The target is a GST C-terminal domain-containing protein from Pichia membranifaciens.

Target sequence: MALGTLYYYPNSPRSSWLLPLAKYLQLEIQAKSPTEAIEFPSLFMLKKAPAFISENGFKLTEMVAIALYFVQISGKKEFAGVTDEEKASQVKWLSFLNSDFLSSAYSVHTANSDEEKLKFLEKVKLNLAFVDEQLSRTKFLGGDSPLVSDMYAYKMLASMKAFGLPVENPANVERFYEAFKQHPLGELMDSK

Starting minibinder: DEKRIELLYENTYKEEEYFNLYLTLIIMIQKTEDEKIKKILEKMKEMAKEIVRELKKKIKELQ

Here is the predicted structure of the unmutated complex.
Amino acid sequence: MALGTLYYYPNSPRSSWLLPLAKYLQLEIQAKSPTEAIEFPSLFMLKKAPAFISENGFKLTEMVAIALYFVQISGKKEFAGVTDEEKASQVKWLSFLNSDFLSSAYSVHTANSDEEKLKFLEKVKLNLAFVDEQLSRTKFLGGDSPLVSDMYAYKMLASMKAFGLPVENPANVERFYEAFKQHPLGELMDSK
Amino acid sequence: DEKRIELLYENTYKEEEYFNLYLTLIIMIQKTEDEKIKKILEKMKEMAKEIVRELKKKIKELQ
Repeated sequence: MALGTLYYYPNSPRSSWLLPLAKYLQLEIQAKSPTEAIEFPSLFMLKKAPAFISENGFKLTEMVAIALYFVQISGKKEFAGVTDEEKASQVKWLSFLNSDFLSSAYSVHTANSDEEKLKFLEKVKLNLAFVDEQLSRTKFLGGDSPLVSDMYAYKMLASMKAFGLPVENPANVERFYEAFKQHPLGELMDSK
Repeated sequence: DEKRIELLYENTYKEEEYFNLYLTLIIMIQKTEDEKIKKILEKMKEMAKEIVRELKKKIKELQ
């Protein structure tokens, strides 16, 4: 019996990674695309995905909130951190990757000129450098082992490659990407 | 003003749909081996991008 329905776009890094997350957390979630779900615009005032509604009618929007809620209701609560500092860092990385980083990457695609495109690419480079600095000190964003933010970071990096962003990963980011790709979570993220 | 807000949400929804179509077309182009079909998909991708740009302008004007 499904816990609820996730509305998501299959090729959106912001929303599609939530399905492998739910699988890892052993949560039974129905998934629908907003474009194929007549009810979506009437259920969610802002009409944005990802969006979740539980079987009991609890509505939740915002990717970060949905991801953390999934961890919270699972048997794997430690996947969002154990200490207060670890939990705060997971919120920090999810928020950063979802806002400033994703926004700059998307803006490269819709830039109005080559000059504007280069300016957004410089922002992407700075955002990668920020992630690289953390990864110079730990193997994953979660420390020695991956936490929830590492799944989204991996999805973001994989999406940048898939969508052809002309940017090279810094050394620690590239090491993280290859390490995560070989991790069981990476295999889960890369599976259908 | 209520009409303006309604248009804002409607155009925001359209922008999200067209941007996700744009992303989908990028993936489809990578998976397509037929050069004739690939050229058609490339044209569709550029059209979707232009629609997103125009919707972003409309959204900004409505804010």

All structures and outcomes here are computed, and none is measured.

In simulations of the complex, the E16D+Q30N variant is predicted to bind less favorably than the starting design. Binder Glu16 lies against target Tyr9 and Lys48 and hydrogen-bonds to the Ala49 backbone, while binder Gln30 bonds to the target's Ala162 backbone. Both swaps shorten the side chain, perhaps putting those bonds out of reach, but the variant cannot be placed reliably. The starting design remains the incumbent, the best so far and the base for further swaps.

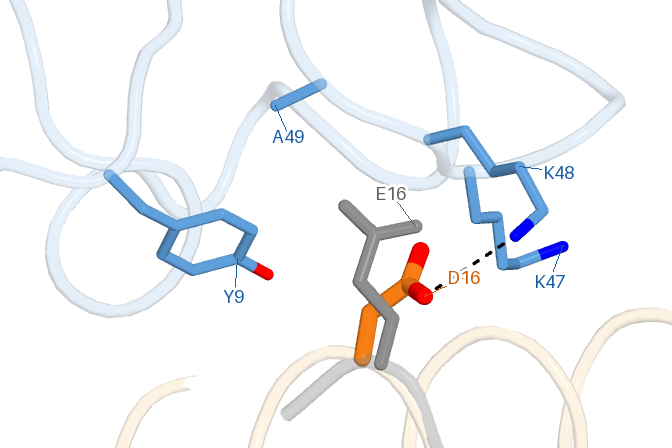
E16D beside target Tyr9, Lys47, Lys48 and Ala49, with the old side chain gray, the new one orange and target residues blue. In every panel, a dashed line is a polar contact in that particular model; the text counts only contacts that most of the models share.

The Y9I+E10D+K57R form is predicted to grip the target more tightly and becomes the incumbent. In helix 1, binder Ile9 rests on target Leu46 and Lys47, where tyrosine met Met45 and Leu46. Binder position 10 still lacks a steady partner, and Arg57 in helix 2 only grazes target Asn112. Isoleucine may suit this target loop better, though no swap can be credited alone.

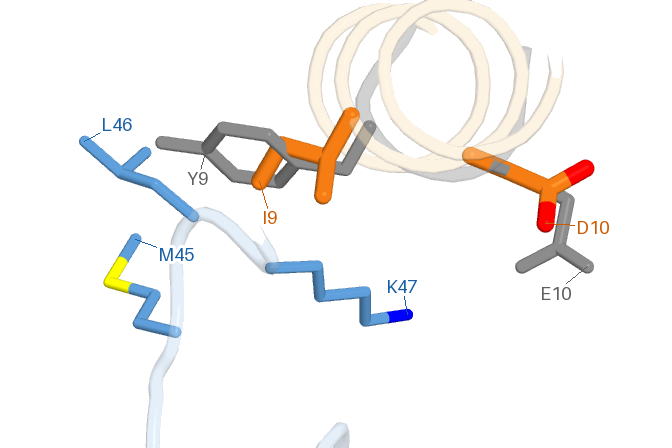
Y9I and E10D near target Met45, Leu46 and Lys47.

E16L+E17I+K56G is expected to render the binder less sticky and is dropped. No dependable pose emerges, but leucine cannot make binder Glu16's side-chain hydrogen bond, and glycine cannot replace binder Lys56 against target Thr110. Either loss could matter, as could the change opposite target Thr35 at binder position 17.

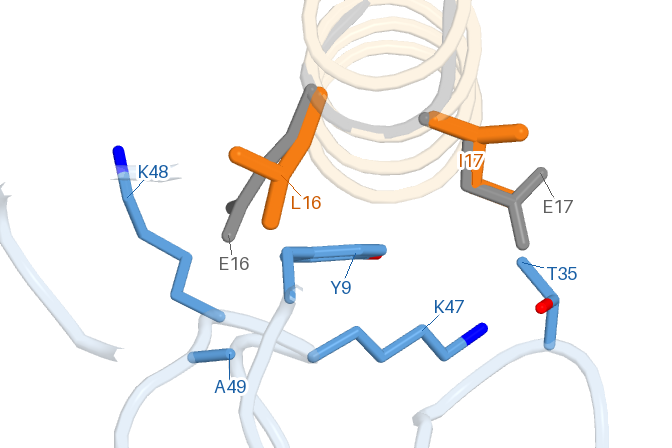
E16L and E17I laid onto the earlier pose, near target Tyr9, Thr35, Lys48 and Ala49.

Here L23M lowers predicted binding. Binder Leu23 nestles among target Asn11, Tyr106 and Phe163, whereas methionine keeps only Phe163. Branched leucine probably fills this partly aromatic patch better than a flexible, unbranched chain, and it stays.

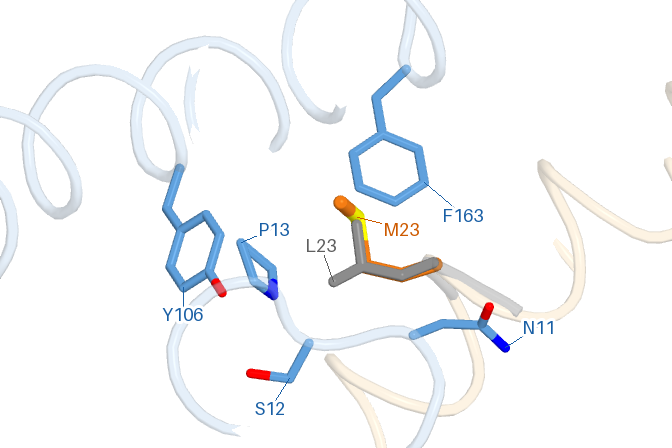
L23M among target Asn11, Tyr106 and Phe163.

The modelled interaction of the E17I+Y22F+I27L variant gains strength, and all three swaps carry forward. Binder Ile17 meets target Thr35 as glutamate did, without the charge. Binder Phe22 stays against target His109 but gives up a hydrogen bond. Binder Leu27 keeps target Phe163 and adds Ala162 and Asn11, which binder Leu23 releases. Better nonpolar packing may outweigh the lost bond.

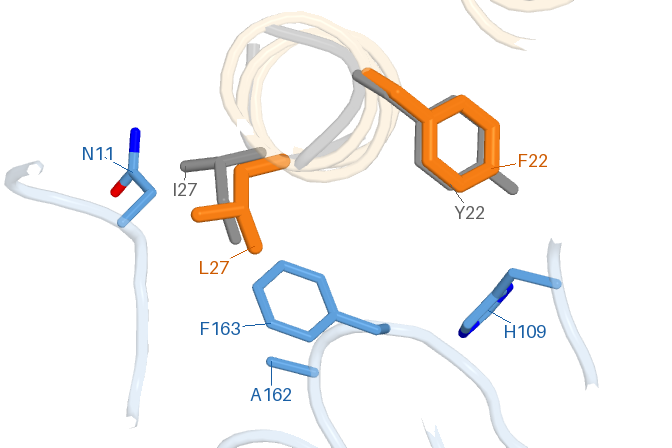
I27L and Y22F with target Asn11, His109, Ala162 and Phe163.

For I9Y+L23S, the predicted binding outlook is strongly negative, so the incumbent stands. The variant has no trustworthy pose. Since the starting binder accommodates Tyr9, suspicion falls on small, polar Ser23, which could hardly cover target Tyr106 and Phe163 as leucine does.

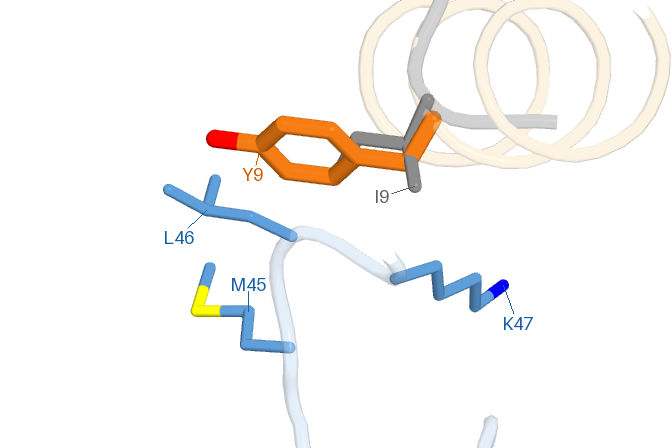
I9Y beside target Met45, Leu46 and Lys47.

In simulations, Y13L+E16R+R53I is computed to bind far less favorably and is discarded. It removes the binder's ring from target Phe40 and Lys47, puts a positive charge near target Lys48, and forfeits binder Arg53's hydrogen bonds to the target backbone at Thr110 and Ala111. Any of these could hurt, and the new contacts are uncertain.

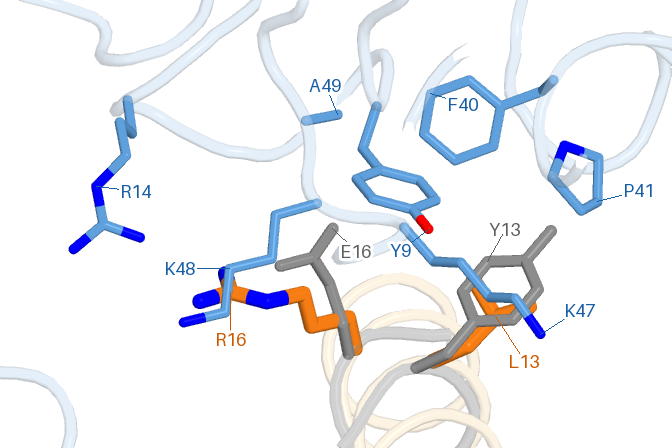
E16R and Y13L near target Tyr9, Phe40, Lys47 and Lys48.

The E16W+N20I form is predicted to grip far less tightly and is also rejected. Binder Glu16 and Asn20 both lean on target Tyr9. Bulky or greasy replacements plausibly fit poorly among these polar target loops, although there is no reliable pose to confirm it.

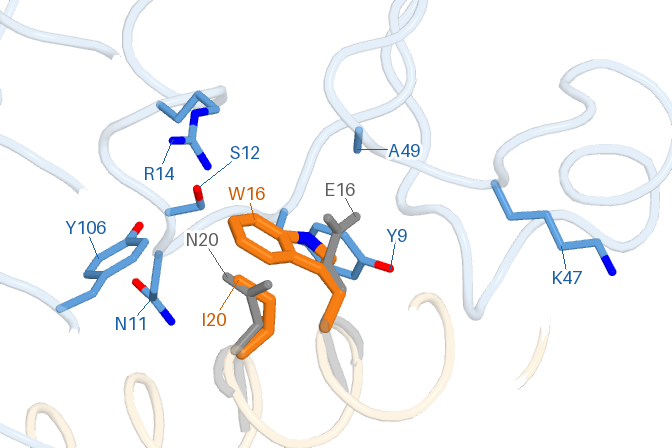
E16W and N20I laid onto the earlier pose, near target Tyr9, Asn11, Ser12 and Ala49.

N20D leaves the modelled binder about as sticky as before and is not kept. Binder Asp20 retains target Tyr9 and gains a hydrogen bond to the Asn11 backbone. Nearby packing shifts both ways: binder Ile17 gains target Tyr9 and binder Leu23 gains target Asn11, while binder Leu27 loses target Asn11 and Ala162. These changes may cancel.

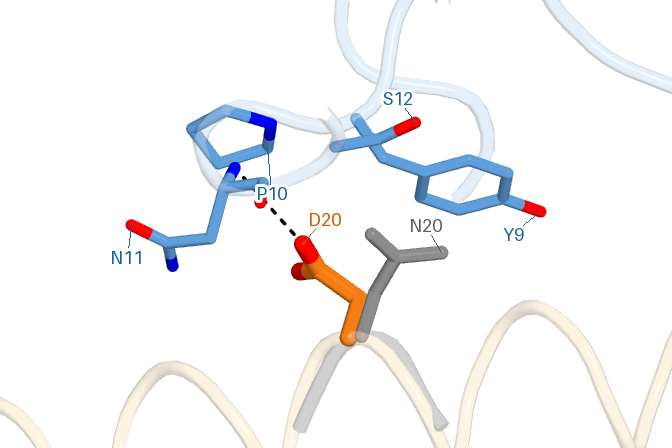
N20D beside target Tyr9, Pro10, Asn11 and Ser12.

Here F19W+L27M+R53L lowers computed binding, leaving the incumbent in place. Binder Trp19 covers the same target residues as phenylalanine, Tyr106 and Thr110. Binder Met27 loses target Ala162, and binder Leu53 trades arginine's backbone bonds for a brush with target Asn112. The binder's Gln30 and Lys56 also let go, and new contacts from its Ile26 and Lys49 apparently fail to compensate.

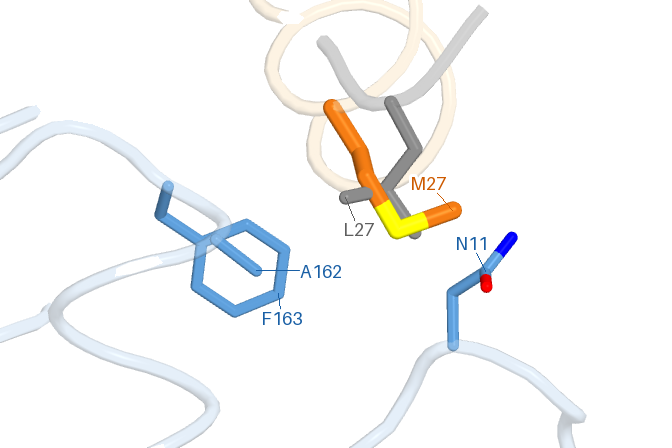
L27M with target Asn11, Ala162 and Phe163.

The interaction made by the N20E variant gains predicted strength, making it the incumbent. Still against target Tyr9, binder Glu20 now hydrogen-bonds to the backbone of target Asn11 and Ser12 and to the Asn11 side chain. Aspartate offers the same charge without a net gain, so glutamate's extra methylene probably supplies the reach needed to engage this loop.

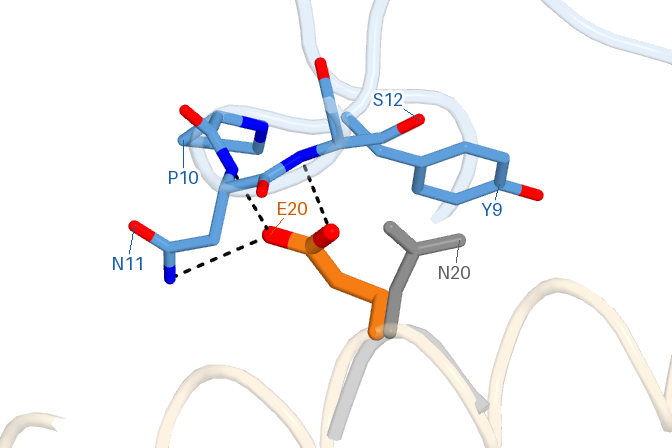
N20E beside target Tyr9, Pro10, Asn11 and Ser12.

The computed outlook for E20D+K56G is likely negative, and neither swap is adopted. Binder Asp20 keeps the bond to the target's Asn11 backbone but loses those to its side chain and to Ser12. Binder Gly56 no longer touches target Thr110. This fits the argument about reach, though the two costs cannot be separated.

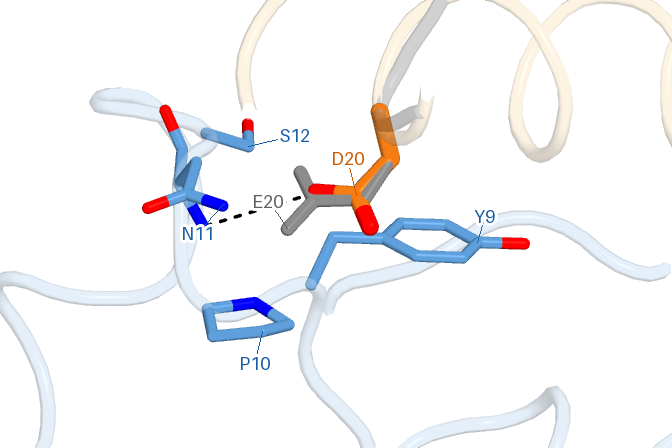
E20D beside target Tyr9, Pro10, Asn11 and Ser12.

In simulations, the F22Y+K49Q variant is predicted to bind more favorably and takes over as incumbent. Binder Tyr22's restored hydroxyl hydrogen-bonds to target His109, and binder Gln49 bonds to that residue's backbone, where lysine made only glancing contact. Both helices now hold His109. Elsewhere, binder Glu15 and Lys56 pick up target Tyr106, while binder Arg53 loses its bond to target Thr110. The earlier Y22F may therefore have been a passenger alongside helpful swaps.

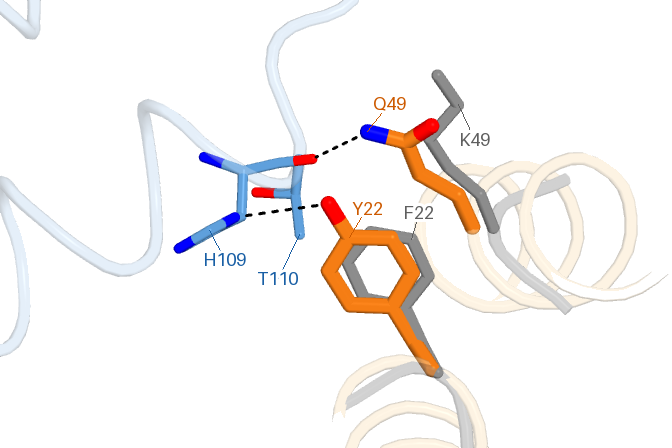
F22Y and K49Q with target His109 and Thr110.

The D10Q+Y22G+R53E form is expected to grip far less tightly and is set aside. In the incumbent, binder Asp10 now forms a salt bridge with target Lys47, binder Tyr22 holds target His109, and binder Arg53 engages target Thr110 and Ala111. Neutralizing the first, stripping the second and reversing the charge of the third could undo all of this, but no convincing pose shows which matters most.

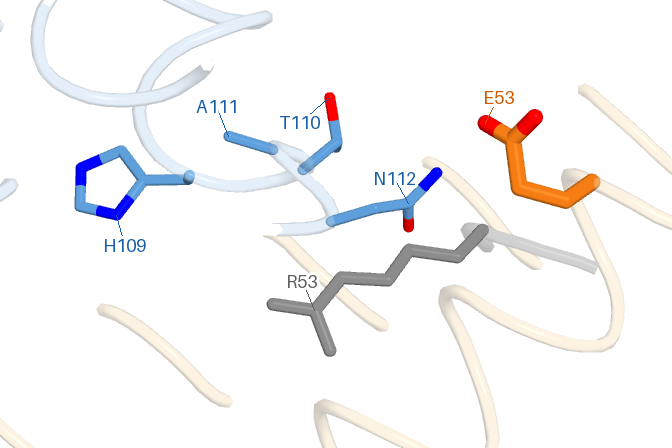
R53E near target His109, Thr110, Ala111 and Asn112.

L7K+E16D+E61R makes the binder no more or less sticky in the prediction, so the incumbent stays. Binder positions 7 and 61 have no steady target contact before or after. Binder Asp16 keeps target Tyr9 and exchanges the Ala49 backbone bond for a salt bridge with Lys48, seemingly an even trade. The earlier setback with E16D+Q30N may thus reflect Q30N or the different surrounding sequence.

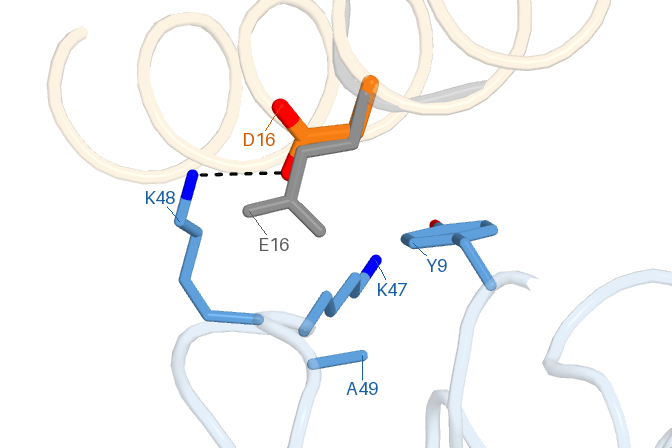
E16D beside target Tyr9, Lys47, Lys48 and Ala49.

Here T32E+E33K keeps predicted binding roughly steady and is not retained. Both positions lie in the loop between the binder's helices, and neither old nor new side chains engage the target, which probably explains why their charges matter little.

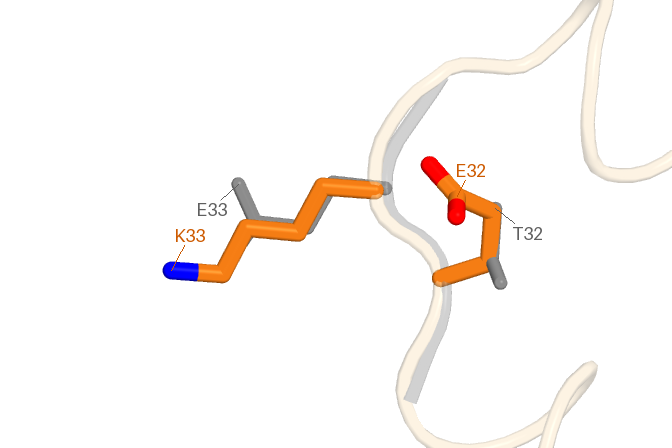
T32E and E33K, with no target residue close enough to draw.

The best design overall carries Y9I+E10D+E17I+N20E+I27L+K49Q+K57R. It has a confidently modelled interface and is predicted to bind far better than the start.

Final sequence: DEKRIELLIDNTYKEEIYFELYLTLILMIQKTEDEKIKKILEKMKEMAQEIVRELKRKIKELQ

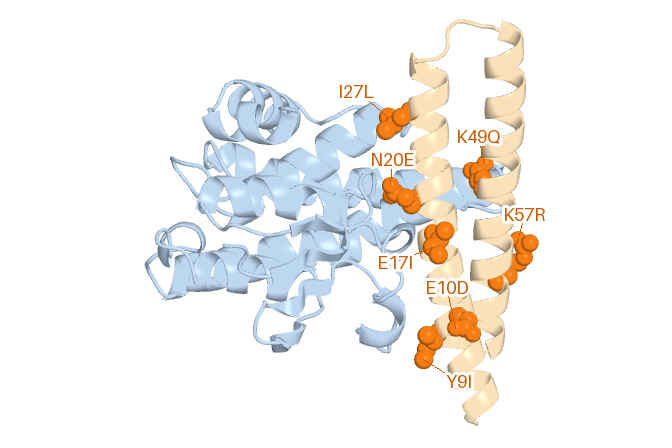
The final complex, with the target pale blue, the binder pale orange and side chains that differ from the start as orange spheres.

The predictions favor a binder whose first helix combines nonpolar packing with well-placed acids. At binder position 20 they prefer glutamate, long enough to bond with target Asn11 and Ser12, while position 16 appears to accept either acid beside target Lys48. Binder Ile9, Tyr13 and Ile17 cover target Leu46, Phe40 and Thr35 respectively, and binder Asp10 pairs with target Lys47. The binder's branched Leu23, Ile26 and Leu27 surround target Phe163, and its aromatic Phe19 and Tyr22 cover the target helix around His109. Long polar side chains complete the interface, with binder Gln30 bonding to target Ala162, and the second helix's Gln49, Arg53, Lys56 and Arg57 bonding along target His109 to Asn112.

The predictions disfavor methionine at binder position 23. On the less direct evidence of combined swaps, they also discourage serine there, nonpolar or positive residues at 16, isoleucine at 20, glycine at 22 or 56, and the loss of Tyr13 or Arg53. Changing charges away from the interface brings no evident gain.